# Designing a helical minibinder for an enterococcal DUF4279 protein

The target, a DUF4279 domain-containing protein from an unclassified Enterococcus: MEKSSVVIEVKIVGDILDTKVISEYLGVTPTYQFTKGEYYQKKTMPVSKVRSFSLWSKEIGKEYTYDSSDLLDKAIKFISEKKVGLSKVAEKYDCEVTMEIVLGIEEGIVPSVVIEPNQSLILGELNITVDVDIYAYSL

The starting binder, 63 residues long: MAEKYERKMEAVLSSPDLTPDEKHEQMEEIVEDMADDGLGSYREVKRLVDAYHAAFLAELARR

Predicted structure:
Amino acid sequence: MEKSSVVIEVKIVGDILDTKVISEYLGVTPTYQFTKGEYYQKKTMPVSKVRSFSLWSKEIGKEYTYDSSDLLDKAIKFISEKKVGLSKVAEKYDCEVTMEIVLGIEEGIVPSVVIEPNQSLILGELNITVDVDIYAYSL
Amino acid sequence: MAEKYERKMEAVLSSPDLTPDEKHEQMEEIVEDMADDGLGSYREVKRLVDAYHAAFLAELARR
């Protein structure tokens, strides 16, 4: 039986970031990363291209659910435990930190997203943007 | 925003064969490609793509 999904990621984006330093400060291996100046080539590309910016991303988790609260709690716990490291990253680099919530919609049933005051306070103190993206097979 | 990226986004978002996860991954690749092609900073491009996405969903809802 297909259910709607919730994915939460933490992303750090900037112009010049050493993503290895970010991983060290957080004590976390990222799910996806690249640095400005890095060459890459997709299968459809005749020549390699150069990254114009740096990105570090960690997927916190994915759940098939109609209530995002358990995964959101896990994401806030991760952010809280990494508060010192995240502060060091923001002090060292000109970067933006985002908690991205991705909703995959089945049969038009949208999972609930509720951000509690204490969660909002933690995110605000660390200057973390919340971004909610919504995708469906069809409407 | 370049017309080629609008066509790519439309193809992704309207695809009946892509899962929500695949749509998300391909839309994020479009954001990265636009930034790498110099259309703006990552943040600027992400906001443009998010606006396109929201408009696309609103148009589909109107049918």

The binder's second and third helices lie across the target's strands and adjoining loops. The site offers aromatic rings (Tyr32, Phe34, Phe53, Tyr135, Tyr137), basic side chains (Lys42, Lys49, Arg51) and an acidic patch (Glu100, Asp131, Asp133).

Every structure and outcome here is a computer prediction, and no binding has been measured. Each mutant is built from and compared with the best design so far, the incumbent. Substitutions always belong to the binder, and their contact partners to the target.

## Around the target's aromatic rings

What does Leu13Phe/Asp33Lys/Tyr42Phe/Ala61Val do? Leu13 rests on the target's Tyr135, Asp33 pairs with Lys42, Tyr42 lies against Val13 and Phe53, and Ala61 has no regular partner. The mutant is predicted to destabilize the complex severely, and cannot be placed reliably on the target. Turning a salt bridge into two facing lysines may contribute, but no substitution is isolated.

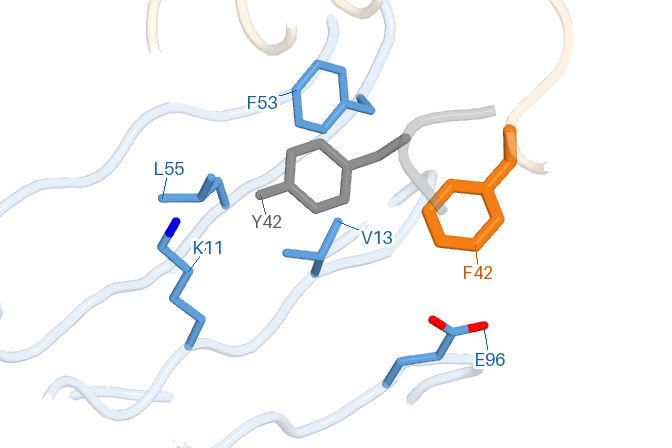
Tyr42Phe overlaid on the incumbent's pose near Val13 and Phe53, with the old side chain gray, the new one orange and target residues blue. Dashes in these pictures mark polar contacts in a single prediction; the discussion ignores those that don't recur across predictions.

What about His53Asn alone? This helix 3 histidine hydrogen-bonds to the backbone of the target's Ile134 and touches Tyr135. Asparagine is predicted to stabilize the complex, and the mutant becomes the incumbent. Both contacts persist, so they do not explain the gain, though a compact amide may fit the backbone more comfortably.

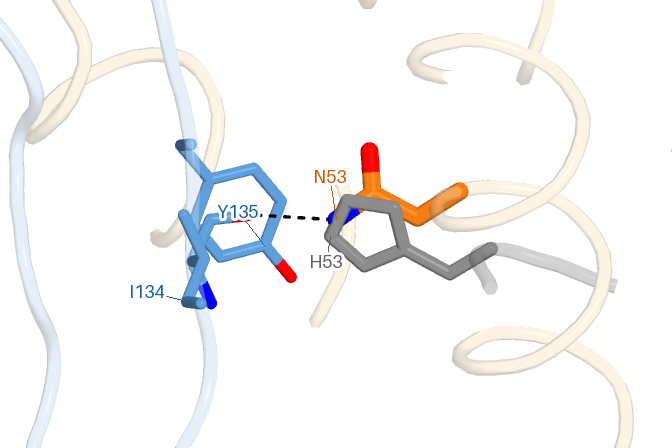
His53Asn beside the target's Ile134 and Tyr135.

How does Lys23Arg/His24Gln/Asp37Gly/Leu57Asn fare? Lys23 and His24 flank the target's Tyr135, with Lys23 also bonding to the Ala136 backbone and His24 touching Val102. Asp37 pairs with Lys49, and Leu57 covers Ile134. Strong destabilization is predicted. Arg23 and Gln24 keep the packing and Asn57 bonds to the Ile134 backbone, but the Ala136 bond and Lys49 salt bridge disappear. Those losses, or glycine loosening the helix, could be responsible.

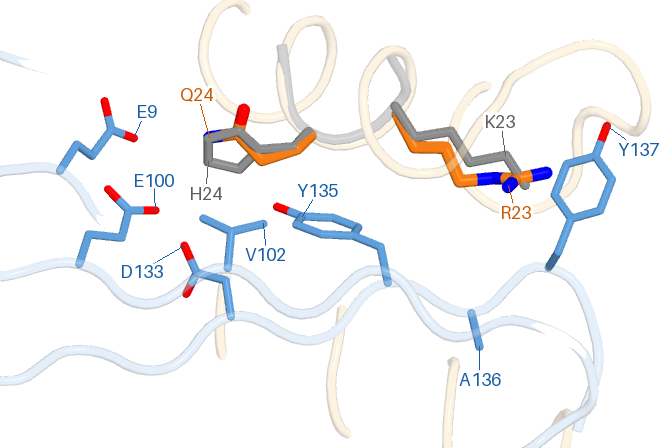
His24Gln and Lys23Arg near the target's Val102, Tyr135 and Ala136.

What happens with Leu13Trp/His24Met? Both original residues touch the target's Tyr135; Leu13 also bonds through its backbone to Ser138, and His24 meets Val102. The pair is predicted to destabilize the complex greatly. Both replacements reach Tyr137, but the Ser138 bond goes, and the binder's Thr19 and Pro20 lose packing. The new side chains may be displacing their neighbors.

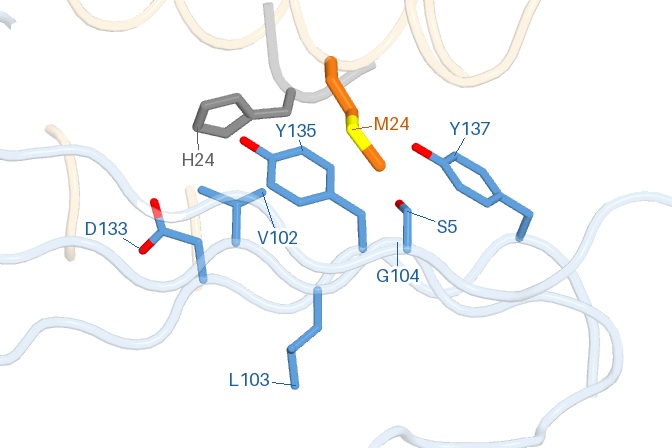
His24Met among the target's Val102, Tyr135 and Tyr137.

## Helix 2 and the target's basic patch

Where does Met27Phe/Glu32Val/Asp33Tyr/Arg43Lys lead? Met27 touches the target's Tyr135. Glu32 lies among Tyr32, Phe34 and Phe53, bonding to Tyr32 and pairing with Arg51. Asp33 engages Tyr40 and Lys42, and Arg43 pairs with Glu96. The complex is predicted to be far less stable. Phe27 and Lys43 keep their partners, and Tyr33 still meets Tyr40 and Lys42, but Val32 loses Tyr32 and Arg51. Removing two acids from a basic surface is a plausible cause.

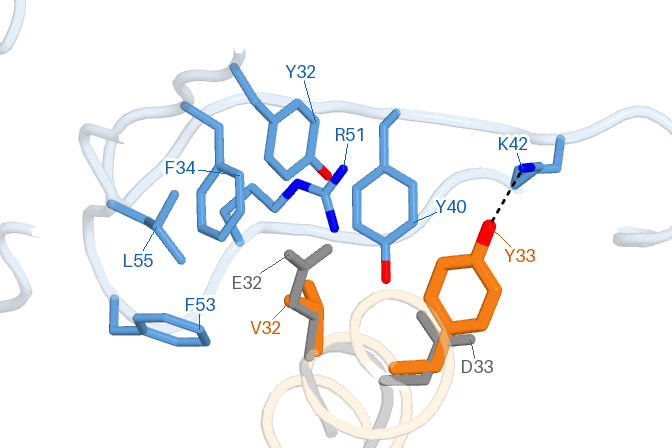
Glu32Val and Asp33Tyr near the target's Tyr32, Tyr40, Lys42 and Arg51.

What comes of Thr19Ser/Asp33Glu/Leu39Met/Asp50Gly? Thr19 touches the target's Tyr137, Asp33 engages Tyr40 and Lys42, Leu39 has no lasting contact, and Asp50 sits near the like-charged Asp131 and Asp133. Predicted stability is essentially unchanged, so the incumbent stays. Ser19 keeps Tyr137, Glu33 only grazes the target, and Met39 and Gly50 have no partners. Relief of repulsion may offset the lost salt bridge, or neither may matter much.

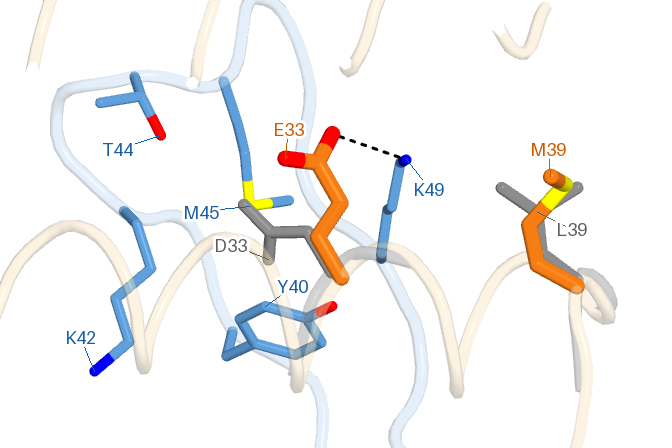
Asp33Glu and Leu39Met near the target's Tyr40, Lys42 and Met45.

What is the effect of Asp36Leu? The aspartate hydrogen-bonds to the target's Tyr40 and Ser52, including the serine's backbone, and pairs with Arg51. Leucine is predicted to destabilize the complex. It touches only Lys49, and the binder's Ala35 also loses its bond to Ser52. A hydrocarbon of similar size evidently cannot replace a carboxylate in this polar network.

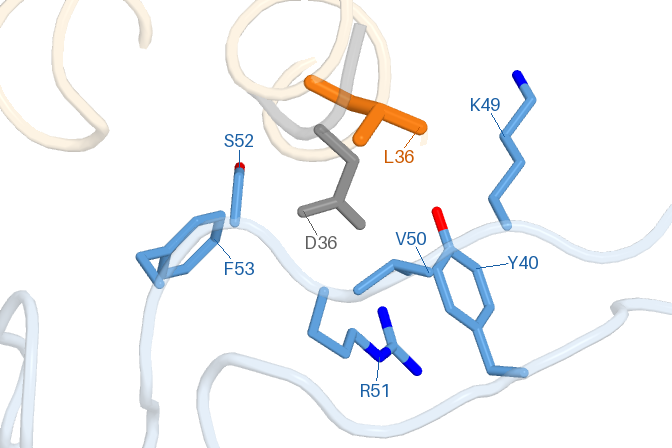
Asp36Leu beside the target's Tyr40, Lys49, Arg51 and Ser52.

And Asp37Glu, next door? Asp37 forms a salt bridge with the target's Lys49. No appreciable change in stability is predicted, and the substitution is not kept. Glutamate makes the same bridge, probably because the flexible lysine accommodates either length.

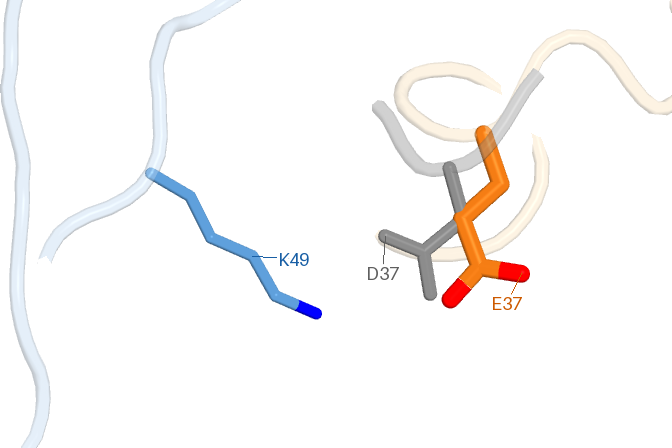
Asp37Glu with the target's Lys49.

How does the complex respond to Ala35Gly/Tyr42Phe? Both residues touch the target's Phe53. Ala35 also makes a backbone bond to Ser52, while Tyr42 meets Val13 and hydrogen-bonds to Lys11. Together the substitutions are predicted to destabilize it. Gly35 keeps its backbone bond but loses Phe53, and Phe42 keeps its packing but loses Lys11. Either the missing methyl or the missing hydroxyl could matter.

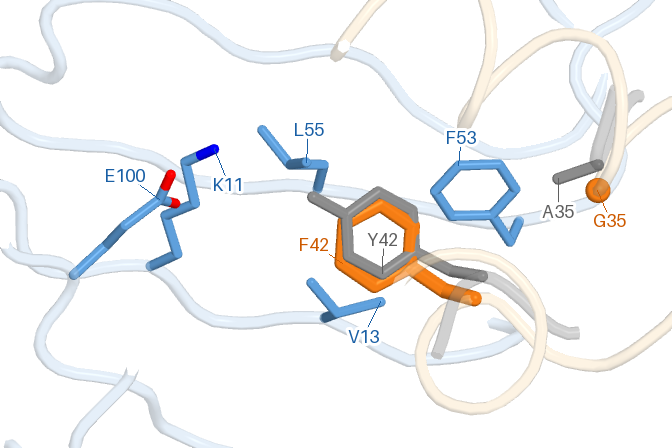
Tyr42Phe and Ala35Gly near the target's Lys11, Val13 and Phe53.

What follows from Pro16Arg/Thr19Ser/Asp33Glu/Ala35Val? Pro16 has no regular partner, Thr19 touches the target's Tyr137, Asp33 engages Tyr40 and Lys42, and Ala35 meets Ser52 and Phe53. This combination is predicted to stabilize the complex, and all four substitutions carry forward. Arg16 finds no partner, Ser19 keeps Tyr137, and Glu33 makes only glancing contact. Val35 retains alanine's partners and may cover Phe53 better, although its contribution is not isolated.

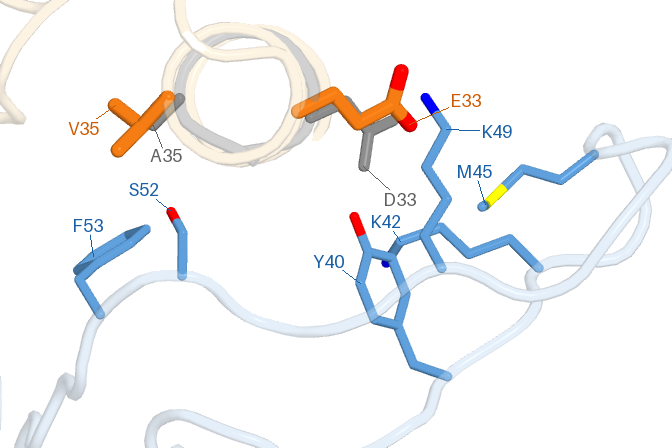
Asp33Glu and Ala35Val near the target's Tyr40, Lys42, Ser52 and Phe53.

## Across the target's strands

What does Glu6Lys/Asp21Leu change? Glu6, in helix 1, makes no consistent contact, while Asp21 pairs with the target's Lys62. The complex is predicted to be about as stable as before, and the incumbent remains. Lys6 also lacks a partner. Leu21 lies against Ser5, Val7 and Lys62, apparently trading a salt bridge for packing of similar worth.

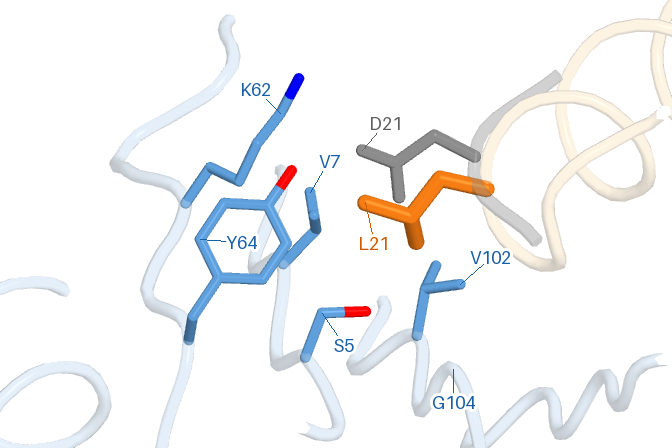
Asp21Leu beside the target's Ser5, Val7 and Lys62.

How about Asn53Asp? Asn53 bonds to the backbone of the target's Ile134 and touches Tyr135. The prediction is a destabilized complex. Aspartate keeps the packing but loses the bond. Histidine and asparagine can both donate a hydrogen bond and a carboxylate cannot, which suggests that this backbone needs a donor.

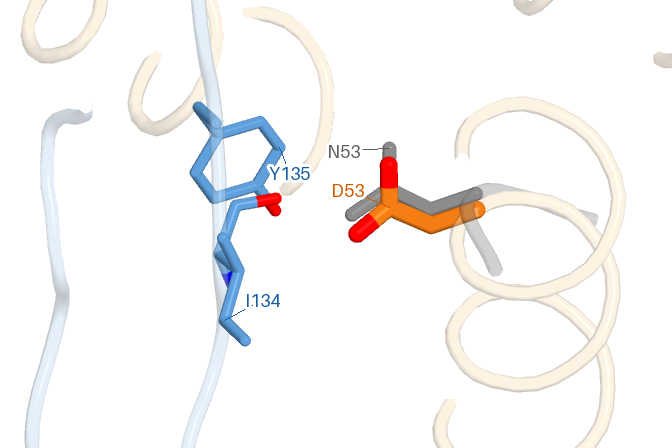
Asn53Asp beside the target's Ile134 and Tyr135.

What results from His24Arg/Val35Ala? His24 rests on the target's Val102 and Tyr135, and Val35 meets Ser52 and Phe53. These substitutions are predicted to destabilize the complex. Both keep their contacts, and Arg24 adds a salt bridge to Glu59, but the binder's Lys23 loses Tyr135 and its Lys46 loses Glu100. Arginine may disturb its neighbors, or alanine may cover Phe53 less well.

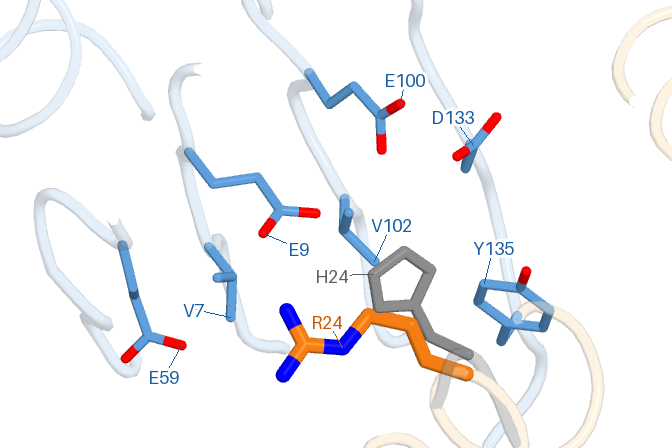
His24Arg near the target's Glu59, Val102 and Tyr135.

What does Lys46Gln do by itself? This helix 3 lysine forms salt bridges with the target's Glu100, Asp131 and Asp133. A large destabilization is predicted, with no trustworthy bound arrangement. Glutamine is polar but neutral, so the acidic cluster very likely needs the positive charge.

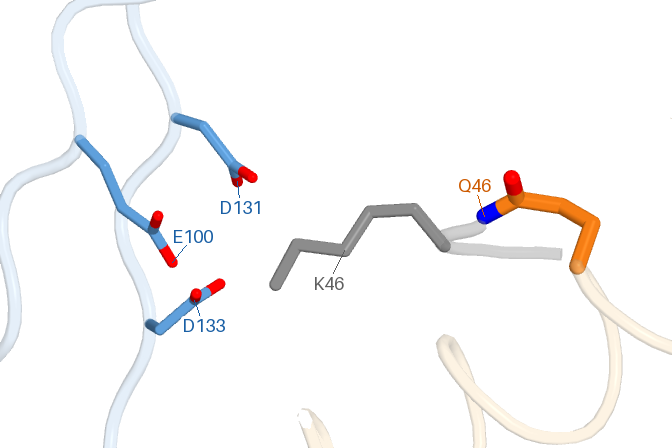
Lys46Gln overlaid on the incumbent's pose beside the target's Glu100, Asp131 and Asp133.

How does Glu32Trp/Asn53Trp turn out? Glu32 sits in the target's aromatic cluster, bonding to Tyr32 and pairing with Arg51, while Asn53 meets Ile134 and Tyr135. The tryptophans are predicted to destabilize the complex. Trp32 packs broadly, reaching Leu55, but forfeits both polar interactions. Trp53 keeps the backbone bond and shifts from Tyr135 to Ile134 and Leu139, while the binder's Leu57 loses Ile134. Extra packing seems not to repay the lost bonds and possible crowding.

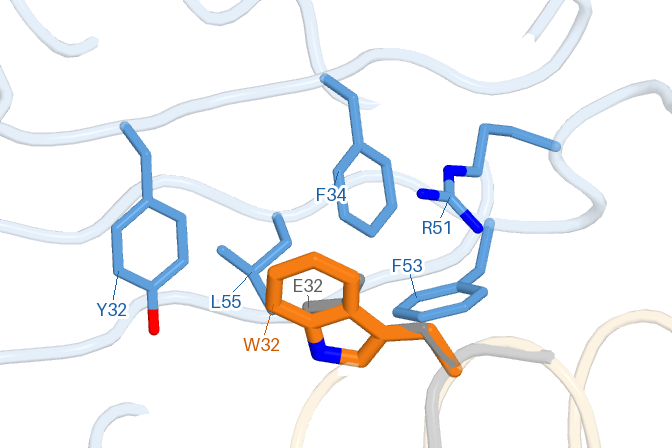
Glu32Trp among the target's Tyr32, Phe34, Arg51, Phe53 and Leu55.

## The first turns of helix 2 and the adjoining loop

What happens with Arg16Pro/Asp21Asn? Arg16 has no stable partner, and Asp21 pairs with the target's Lys62. Little difference in stability is predicted, and neither substitution is kept. Pro16 also lacks a partner, while Asn21 bonds to Ser5 instead. The Lys62 salt bridge again looks replaceable.

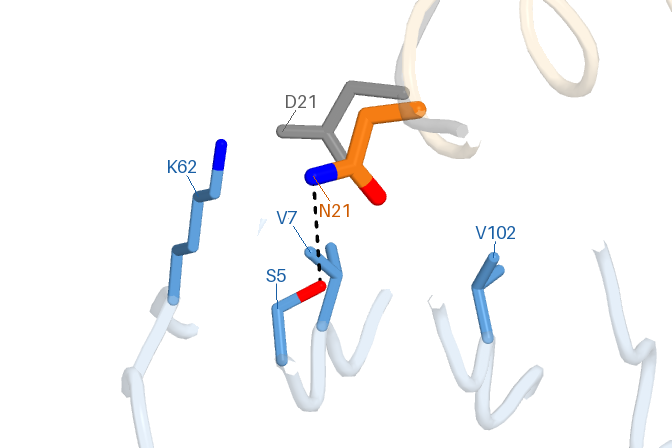
Asp21Asn near the target's Ser5 and Lys62.

What about Asp21Leu/Glu28Gln/Arg43Lys? Asp21 pairs with the target's Lys62 and Arg43 with Glu96. Glu28 pairs with Lys11 but also lies near the acidic Glu100 and Asp133. Predicted to stabilize the complex, this mutant takes over as incumbent. Leu21 meets Ser5, Val7 and Lys62, and Lys43 keeps Glu96. Gln28 hydrogen-bonds to Lys11, which loses its bond to the binder's Tyr42. Since Asp21Leu made little difference in an earlier pair, relief of repulsion at position 28 is a plausible, unproven explanation.

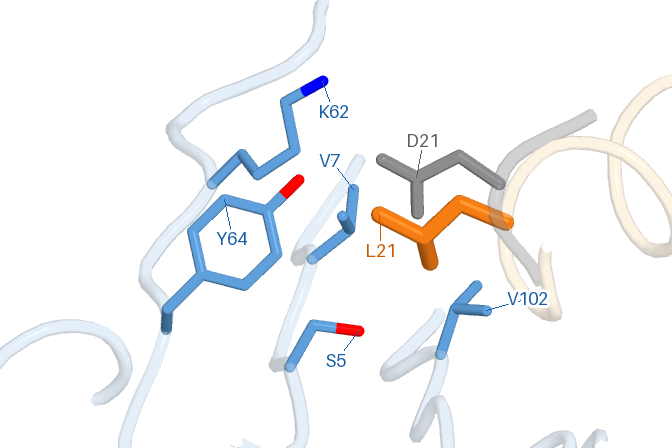
Asp21Leu near the target's Ser5, Val7 and Lys62.

Where does Lys23Ile/Asp37Gln leave the complex? Lys23 touches the target's Tyr135 and bonds to the Ala136 backbone, while Asp37 pairs with Lys49. Stability is predicted to stay roughly level, and the incumbent stands. Ile23 keeps only the packing, and Gln37 just brushes Lys49. Neither polar contact seems essential, though a new bond from the binder's His24 to Tyr135 may compensate.

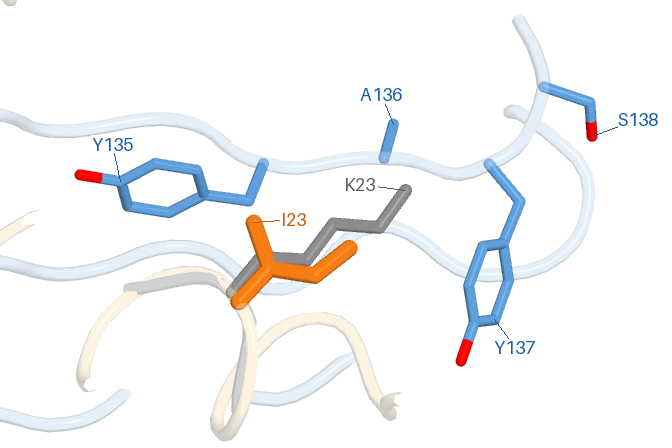
Lys23Ile beside the target's Tyr135 and Ala136.

What does Pro20Phe/His24Asn bring? Pro20 lies against the target's Gly104, Tyr135, Ala136 and Tyr137, and His24 against Val102 and Tyr135. The pair is predicted to stabilize the complex, and both are adopted. Phe20 extends the packing to Ile105 and Glu106, and Asn24 adds a hydrogen bond to Tyr135. The binder's Arg16 and Leu18 also form hydrogen bonds with Tyr137. The ring and the small amide may suit each other, but their effects are not separated.

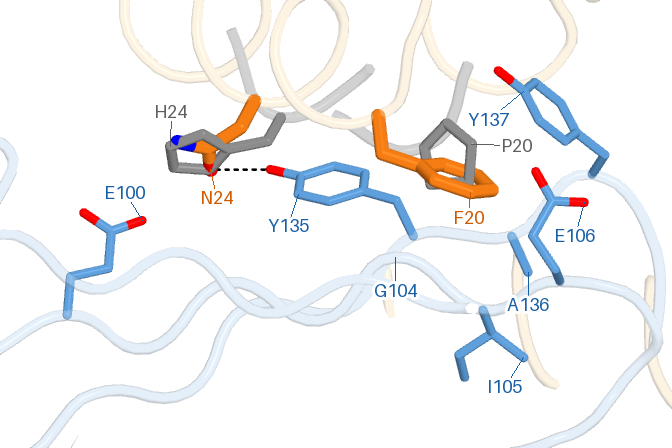
Pro20Phe and His24Asn among the target's Gly104, Ile105, Glu106, Tyr135 and Tyr137.

## What the target wants

The Pro20Phe/His24Asn mutant is the best design overall, predicted to form a far more stable complex than the starting binder. It also carries Pro16Arg, Thr19Ser, Asp21Leu, Glu28Gln, Asp33Glu, Ala35Val, Arg43Lys and His53Asn.

Its sequence: MAEKYERKMEAVLSSRDLSFLEKNEQMQEIVEEMVDDGLGSYKEVKRLVDAYNAAFLAELARR

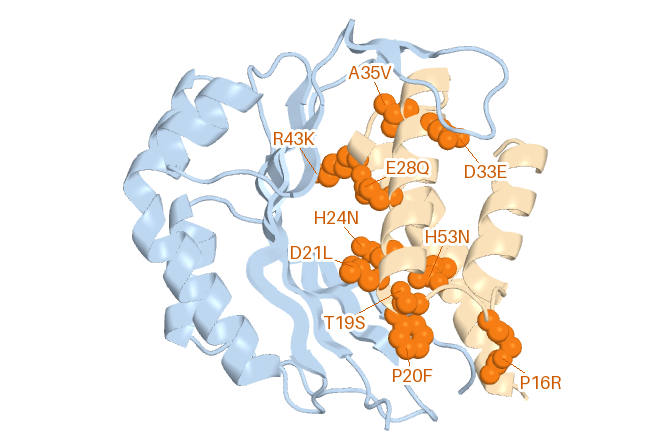
The whole final complex, with the target pale blue, the binder pale orange and side chains that differ from the start as orange spheres.

Single substitutions give the clearest guidance. The predictions favor a positive charge at binder position 46, facing the target's Asp131 and Asp133; aspartate at 36 for Tyr40, Arg51 and Ser52; and a compact hydrogen-bond donor at 53 for the Ile134 backbone.

More tentatively, from combined substitutions, they favor phenylalanine at binder position 20 and asparagine at 24 around the target's Tyr135, a neutral amide at 28 beside Lys11, and glutamate at 32 for Tyr32 and Arg51. Valine at 35 and tyrosine at 42 suit the target's Phe53. Binder positions 21 and 37 appear tolerant.

The predictions argue against neutralizing the binder's Lys46, making position 36 hydrophobic or putting an acid at 53. Mutants with tryptophan at 13, 32 or 53, or a longer side chain at 24, also fare poorly, though always alongside other changes. Added packing is favored mainly where it leaves the central polar contacts intact.